The target is a scramblase from Actinomadura.

Target sequence: MSTLYTAPLLRVHKGSVTDAHGTPLATVRDRGGAGWRGALDAVNPGAASGFARAVDVLDPWNRPLFAVARDSSHLRRAVTHVLRPDGAQLGSVGMDSRRGRPFYPIHDPYGTHVGEVRPVGPRKGAGGQDGGAGVAGLAGQALRKAARGVQSLVFGGTFDITDRIGTVHGRIDCEWPATKDEPYTVAFQPGTPEPLRFLGLASALALDVVRGLGS

Starting nanobody, numbered sequentially along the chain: EVQLVESGGGVVQPGGSLRLSCAASGFFIEKYQLYWYRQAAGIERELIAAILLGDFLLYVDSVKGRFTISRDNSENTMYLQMNSLRAEDTGLYYCARNRKGGRPSALDGFALSWGQGTLVTVSS

Computed backbone of the complex, before any changes:
Amino acid sequence: MSTLYTAPLLRVHKGSVTDAHGTPLATVRDRGGAGWRGALDAVNPGAASGFARAVDVLDPWNRPLFAVARDSSHLRRAVTHVLRPDGAQLGSVGMDSRRGRPFYPIHDPYGTHVGEVRPVGPRKGAGGQDGGAGVAGLAGQALRKAARGVQSLVFGGTFDITDRIGTVHGRIDCEWPATKDEPYTVAFQPGTPEPLRFLGLASALALDVVRGLGS
Amino acid sequence: EVQLVESGGGVVQPGGSLRLSCAASGFFIEKYQLYWYRQAAGIERELIAAILLGDFLLYVDSVKGRFTISRDNSENTMYLQMNSLRAEDTGLYYCARNRKGGRPSALDGFALSWGQGTLVTVSS
């Protein structure tokens, strides 16, 4: 029997997380709306006011497993925190770029770099994935509006989860733009080391939070 | 029309080997995520291996080291090489492909396209 932390393939759609067979493993629930408080307030009362976006990951019985919360800073070094329900830090995911390509470095709670989430492959043009309406539609609209040869940089909906030396342990495959409303998959190789397996999972289940995509 | 046809199943002794094929038509296999599932009697289908975009290979623990997934783009065929077979590997083996494009309906965001299955029996 697979669990959230052992399943080799996870399916995510509208916050529902299942294994490859459709067995419920978790729910990702937005903390949006007025008055929501969570594990972040338990650590530092009022801390929730400092986060731009947060989600809770719940088990199939609606018990909290962990939270993912992006700070409200608009600075280039915006950080997404992975937190226990009691507010203890389990790690963090940053936002950075390398040669014009975004990547999301993962650190453990002691600040040690453990790996990263990064987009895969070259920039996709207007027909991206086999004519997929999501990516092609957005890129096509941008190109039509631009009219001047300006091309949108479209990183496909595919991301690697790597360790510190660049070894690929996981794969996220989703439509662009990546949001909790689009169906996507998350895969991990057997033997993916901790804490990369867990923090990579948290990044993948809250990918829109990590990437700074709005609601 | 999208079609996936499995072949290569049969009866084999424990410790033996089989190679399954999944011949595809109606699409180019290198453009899709491809899966092998198996179904033992009385059990739901289970994922056992996948080849994802960019040749990211995935195996479940129970088959890692014994099974090898591959594809041949010129033959438009995916393969599953099964070595060191065990009695618990007995079942119907299905290949599958993801669906691409657009927003799926709310009822089935993860529908796969399936083959008909090929039977593998591991017995003395």
């Amino acid at each position: 029997m697979s669990t959230l932390y052992t399943a080799p393939l996870l399916r995510v759609h509208k916050g529902s997380v299942t294994d490859a067979h459709g067995t419920p493993l978790a729910t990702v629930r937005d903390r949006g709306g007025a008055g929501w408080r969570g594990a972040l307030d338990a650590v530092n009362p009022g801390a929730a006011s400092g986060f731009a976006r947060a989600v809770d990951v719940l088990d199939p019985w609606n018990r909290p497993l962990f939270a993912v919360a992006r700070d409200s800073s608009h600075l280039r070094r915006a950080v997404t925190h992975v937190l226990r329900p009691d507010g203890a830090q389990l790690g963090s995911v940053g936002m950075d770029s390398r040669r014009g390509r975004p990547f999301y470095p993962i650190h453990d709670p002691y600040g040690t770099h453990v790996g990263e989430v990064r987009p895969v492959g070259p920039r996709k043009g207007a027909g991206g994935q086999d004519g997929g309406a999501g990516v092609a539609g957005l890129a096509g609209q941008a190109l039509r509006k631009a009219a001047r040869g300006v091309q949108s940089l479209v990183f496909g909906g595919t991301f690697d989860i790597t360790d510190r030396i660049g070894t690929v342990h996981g794969r996220i495959d989703c439509e662009w733009p990546a949001t909790k409303d689009e169906p996507y998959t998350v895969a991990f190789q057997p033997g993916t080391p901790e804490p990369l397996r867990f923090l990579g999972l948290a990044s993948a289940l809250a990918l829109d939070v990590v990437r700074g995509l709005g609601s | 029309e999208v079609q996936l046809v499995e072949s290569g199943g049969g009866v084999v002794q424990p410790g033996g080997s089989l190679r399954l094929s999944c011949a595809a038509s109606g699409f180019f296999i290198e453009k899709y995520q491809l899966y092998w599932y198996r179904q033992a009697a009385g059990i739901e289908r289970e994922l056992i291996a996948a080849i994802l975009l960019g040749d990211f290979l995935l195996y479940v623990d129970s088959v890692k080291g014994r099974f090898t997934i591959s594809r041949d783009n010129s033959e438009n065929t995916m393969y599953l090489q099964m070595n060191s077979l065990r009695a618990e590997d007995t079942g119907l083996y299905y290949c599958a492909r993801n669906r691409k494009g657009g927003r799926p309906s709310a009822l089935d965001g993860f529908a796969l396209s399936w083959g008909q299955g090929t039977l593998v029996t591991v017995s003395s």

All structures and changes in binding described here are computed predictions, not measurements.

In the starting binder, our first reference, Q33 hydrogen-bonds to target D173 and R103 forms a salt bridge with target E182. Does Q33N+R103Y tend to improve or spoil binding?

Prediction: It spoils it badly. The mutant has no reliable pose. A shorter amide or the lost charge could be responsible, but the two are not separated.

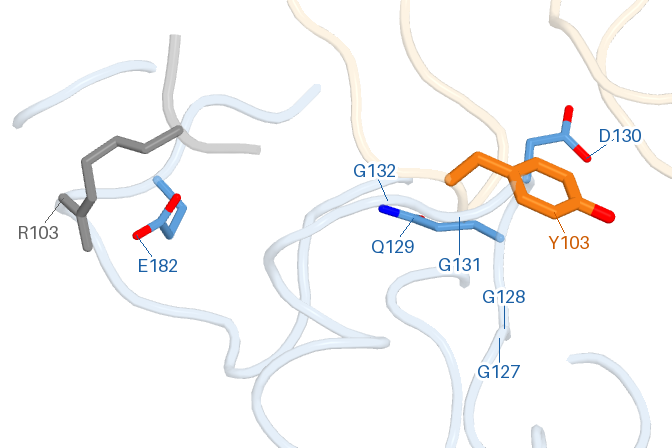
R103Y on the reference pose near target Q129, D130 and E182, with the old side chain gray, the new one orange and target residues blue. Dashes in these pictures mark polar contacts in a single prediction; the discussion ignores those that don't recur across predictions.

Binder F110, in CDR3, rests against target R11, V12, H13 and P183 through T185. Does F110R hurt or help?

Prediction: It hurts greatly. No dependable placement emerges, perhaps because arginine brings a positive charge beside target R11.

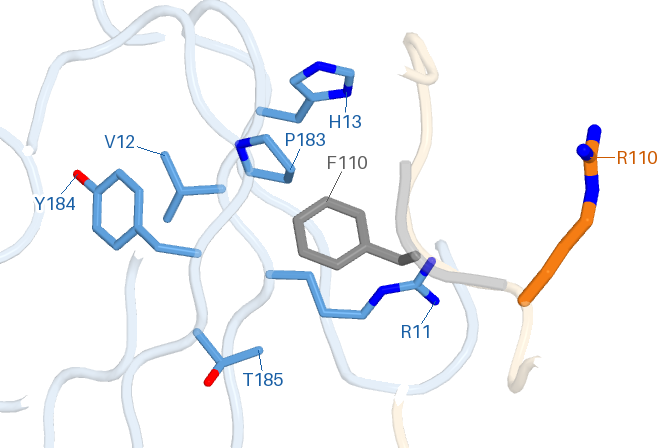
F110R on the reference pose, with target R11 through H13 and P183 through T185.

Binder L53, in CDR2, hydrogen-bonds to target R171 through its backbone. After L53R, does binding go down?

Prediction: No, it rises sharply, and this mutant becomes the reference. R53 keeps that bond and adds a salt bridge and backbone bond to target D173, packing against D173 and E175, and a hydrogen bond to the C174 backbone. Binder L52 also settles against the target, while a few contacts elsewhere go, including the R103 salt bridge. A long, positive side chain probably suits this acidic patch.

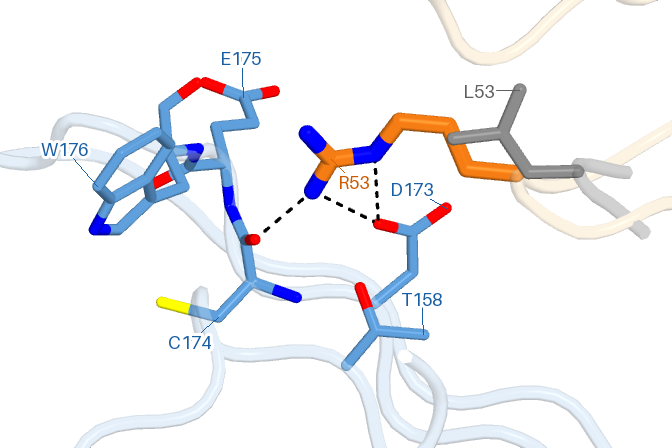
L53R beside target T158, D173, C174 and E175.

Binder F56 covers target V168 through R171, A187 and Q189, while F110 now touches target R11 through H13, S16 and T18. Would F56D+F110N be a stronger or weaker candidate?

Prediction: Much weaker, it seems. The pose becomes uncertain. Trading two aromatic rings for small polar groups plausibly costs packing, though neither substitution can be blamed alone.

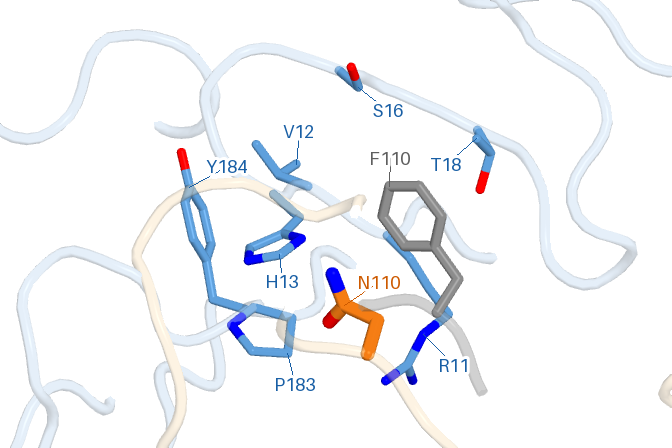
F110N on the reference pose, near target R11 through H13, S16 and T18.

Binder G54 only grazes target R171, and R103 now just brushes target K14. Is G54Y+R103D likely to improve or spoil binding?

Prediction: It improves it, and both substitutions enter the reference. Y54 lies against target V120, G121 and T158, whereas D103 has no lasting partner, and binder N98 loses a hydrogen bond to target E175. The ring's added packing is a plausible explanation, but the charge reversal may also contribute.

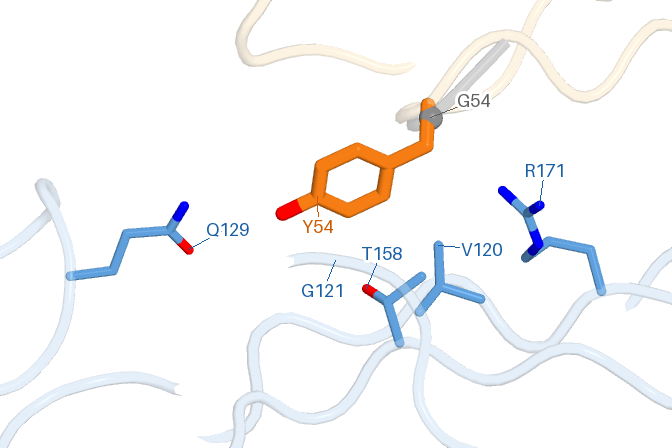
G54Y with target V120, G121, T158 and R171.

Binder L58 sits against target P8 and L9. Say whether L58H hurts or helps.

Prediction: It hurts severely. The mutant finds no convincing pose, suggesting that a polar ring fits this nonpolar patch less well than leucine.

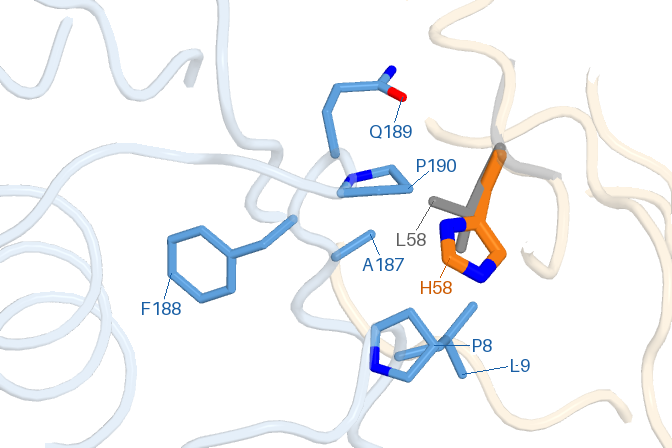
L58H on the reference pose, near target P8, L9 and A187 through P190.

Binder K100 forms a salt bridge with target E175, and F110 lies along target R11 through H13. Does binding drop with K100S+F110P?

Prediction: No, it stays about level, and the reference is kept. S100 bonds to target E175 through its backbone, P110 makes no steady contact, and binder R53 loses its bond to target C174. Neither the lysine nor the phenyl ring appears essential, at least when replaced together in this way.

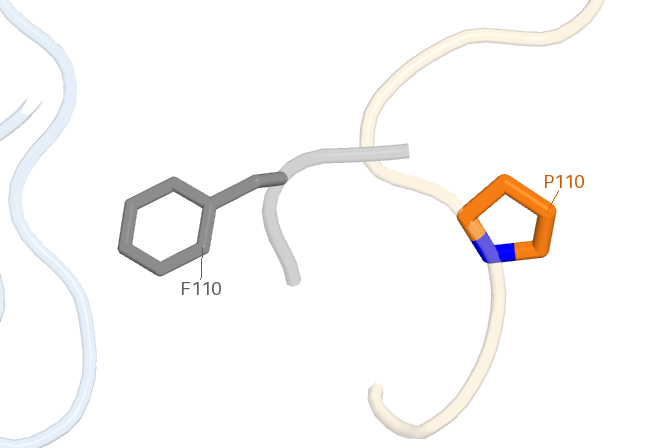
F110P, with the reference binder laid onto the mutant's pose and no target residue near enough to draw.

Binder R53 now forms salt bridges with target D173 and E175 and hydrogen bonds to T158, R171, D173 and C174. Would R53N make a stronger or weaker binder?

Prediction: Far weaker. N53 still hydrogen-bonds to target T158, R171 and D173, but the salt bridges and the C174 bond vanish, and binder Q33 loses its hold on D173. Neutral hydrogen bonding apparently cannot replace arginine's charge and reach.

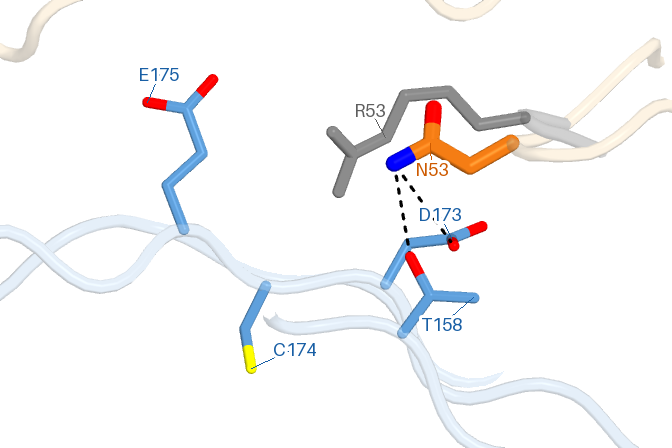
R53N beside target T158, D173, C174 and E175.

Next to R53 and its acidic partners, binder Y54 touches target V120, G121 and T158. Would you expect R53E+Y54P to improve or spoil binding?

Prediction: It spoils it considerably. E53 retains only backbone bonds to target R171 and D173, and P54 touches only V120. Binder Q33, L52 and F56 also lose contacts. Charge repulsion and reduced packing probably both play a part.

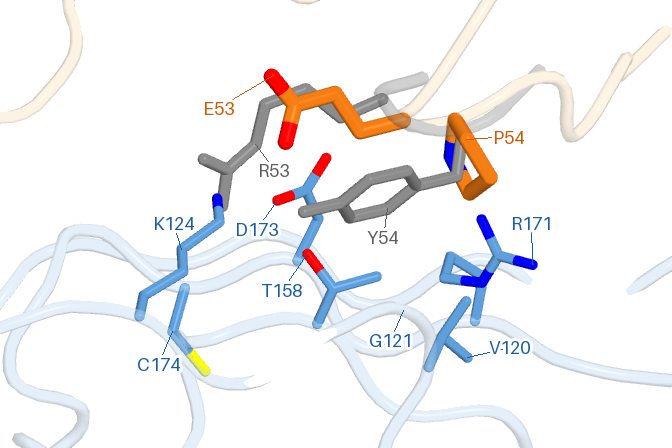
R53E+Y54P with target V120, G121, T158, R171 and D173.

Binder F56 spans target V168 through R171 and reaches A187 and Q189. Does F56S help or hurt?

Prediction: It hurts a great deal. No trustworthy pose remains. This single substitution shows that the position matters in its own right, probably because serine cannot cover the surface that the ring does.

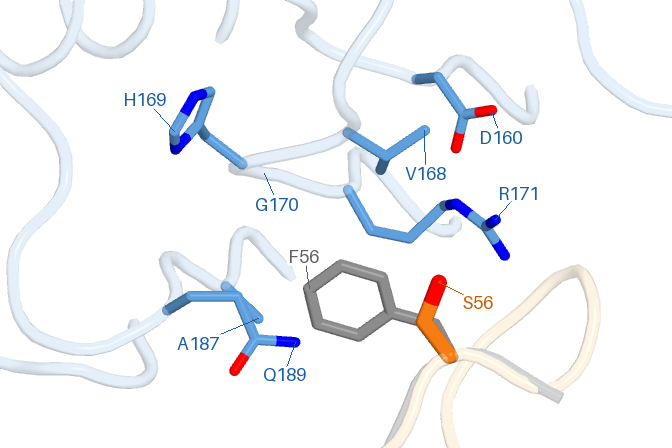
F56S on the reference pose, facing target V168 through R171, A187 and Q189.

Binder L58 contacts target P8 and L9, while L112 scarcely reaches target R11. After L58Y+L112P, does binding fall?

Prediction: Yes, steeply. The binder cannot be placed with confidence. Tyrosine may crowd its site, or proline may distort CDR3, and this pair cannot tell us which.

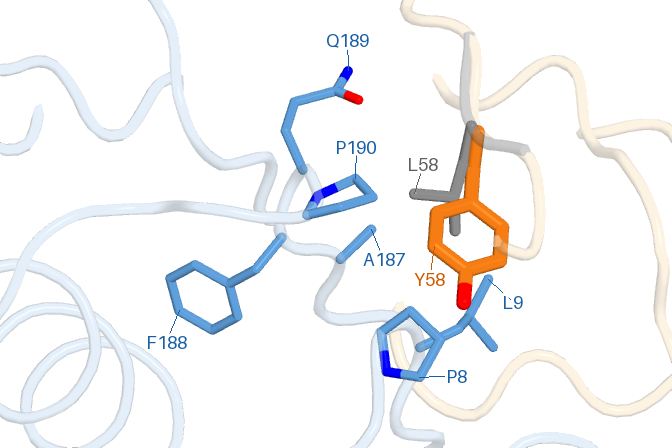
L58Y on the reference pose, near target P8, L9 and A187 through P190.

Binder L52 nestles against target R171, D173 and T185, and L112 lies at the fringe by target R11. Is L52H+L112D a stronger or weaker candidate?

Prediction: Much weaker. With no settled pose, there are no new contacts to explain why. Both substitutions replace leucine with a polar group, and either could be costly.

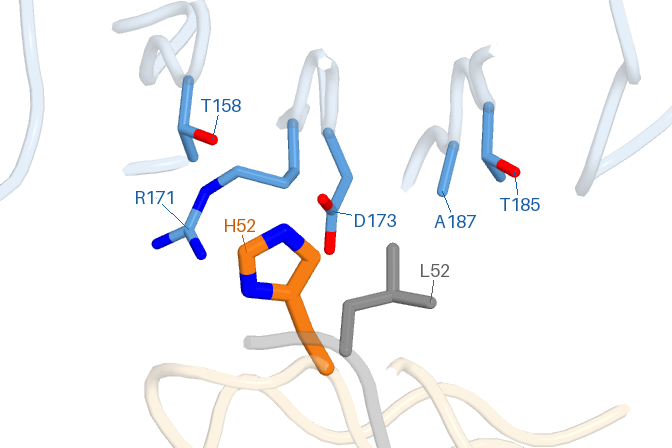
L52H on the reference pose, with target R171, D173 and T185.

Binder L52 occupies that same site, and F110 leans on target R11 through H13, S16 and T18. Does L52Y+F110Y tend to improve or spoil binding?

Prediction: It spoils it markedly. Y110 gains hydrogen bonds to the backbone of target V12 and H13, but Y52 no longer touches T185, and binder R53 loses contacts with target D173 and C174. Extra bulk at 52 may displace the neighboring arginine, though that effect is not isolated.

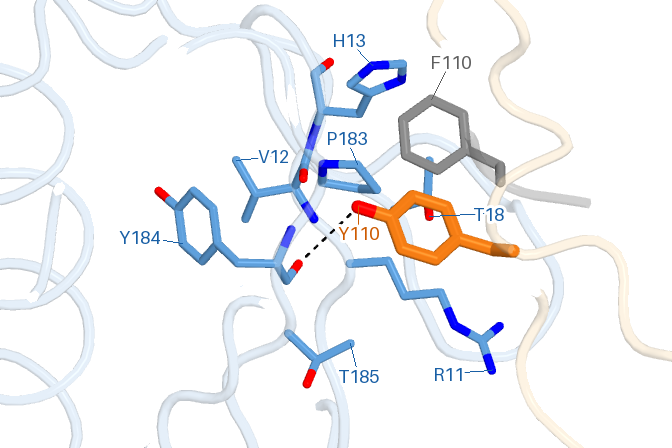
F110Y with target R11 through H13, T18 and P183 through T185.

Binder L52 meets target R171, D173 and T185, while K100 pairs with target E175. Say whether L52W+K100H helps or hurts.

Prediction: It hurts heavily. W52 reaches target L9 and A187 but leaves T185, and H100 hardly meets E175. Binder Q33 and R53 each lose a hydrogen bond to target D173. A large ring at 52 again may disturb its neighbors, although the lost salt bridge could also count.

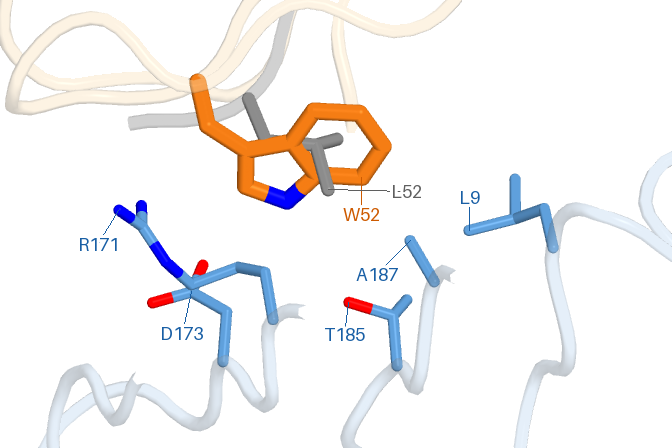
L52W among target L9, R171, D173, T185 and A187.

Binder Y35 touches target L9 and hydrogen-bonds to R11, and F56 covers the patch around target G170. Does binding go down with Y35I+F56M?

Prediction: Yes, a long way. The mutant has no well-defined pose. Isoleucine lacks the hydroxyl and methionine the flat ring, so hydrophobic character alone seems insufficient at one or both sites.

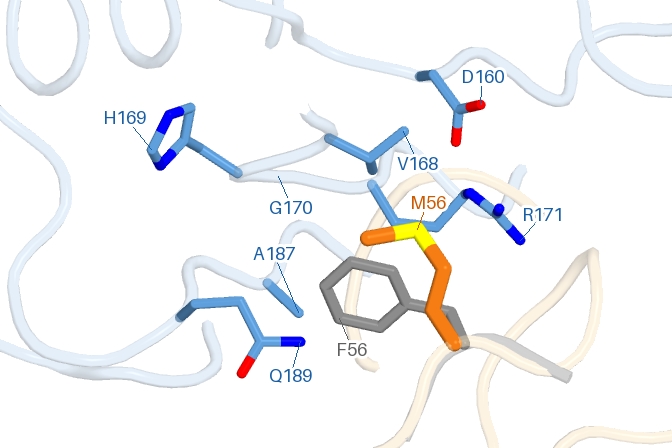
F56M on the reference pose, facing target V168 through R171, A187 and Q189.

Return to binder L58, against target P8 and L9. Would L58Y alone be stronger or weaker?

Prediction: Far weaker, it seems. The pose is unreliable even without L112P. Taken with L58H, this suggests that the site prefers a compact aliphatic side chain to a ring bearing polar atoms.

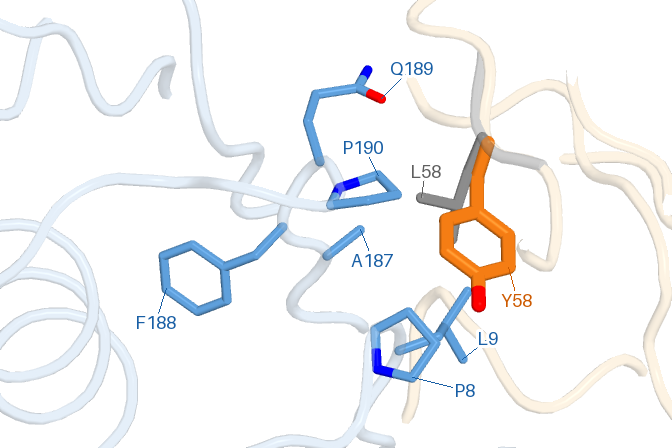
L58Y on the reference pose, beside target P8, L9, Q189 and P190.

Binder G101 hydrogen-bonds through its backbone to target E182. Does G101E improve or spoil binding?

Prediction: It seems to do neither, so the reference stands. E101 finds no stable partner and binder F110 loses some packing, while binder Y32 and Q33 gain contacts with target E175. The gains and losses may cancel.

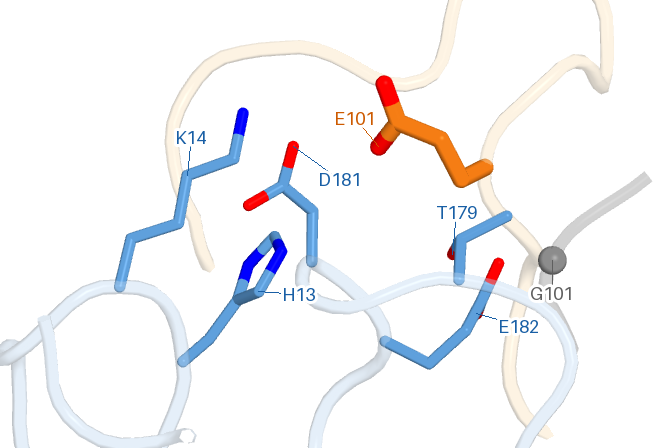
G101E near target H13, K14, T179, D181 and E182.

The best design overall is L53R+G54Y+R103D, which has a confidently modelled interface and is predicted to bind far better than the start.

Final sequence: EVQLVESGGGVVQPGGSLRLSCAASGFFIEKYQLYWYRQAAGIERELIAAILRYDFLLYVDSVKGRFTISRDNSENTMYLQMNSLRAEDTGLYYCARNRKGGDPSALDGFALSWGQGTLVTVSS

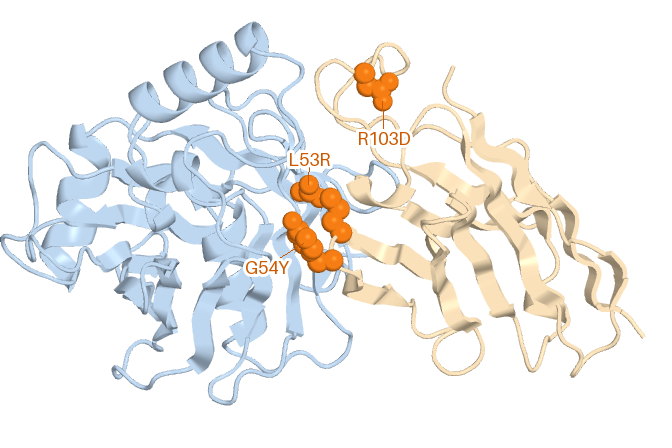
The final complex, with the target pale blue, the binder pale orange and the side chains of L53R+G54Y+R103D as orange spheres.

The predictions favor an interface carried by CDR2. Binder position 53 wants a long, positive side chain facing target D173 and E175. Position 56 favors phenylalanine over target V168 through R171, and 58 favors leucine against target P8 and L9. Leucine at 52 and tyrosine at 54 also look useful, as do the hydrogen-bonding Q33 and Y35 in CDR1, although the evidence for these comes only from paired substitutions.

The predictions argue against removing the charge at 53, shrinking 56, placing polar rings at 58 and, less certainly, putting rings at 52. CDR3 appears more forgiving, since K100S+F110P and G101E leave predicted binding about level, but arginine at 110, beside target R11, is best avoided.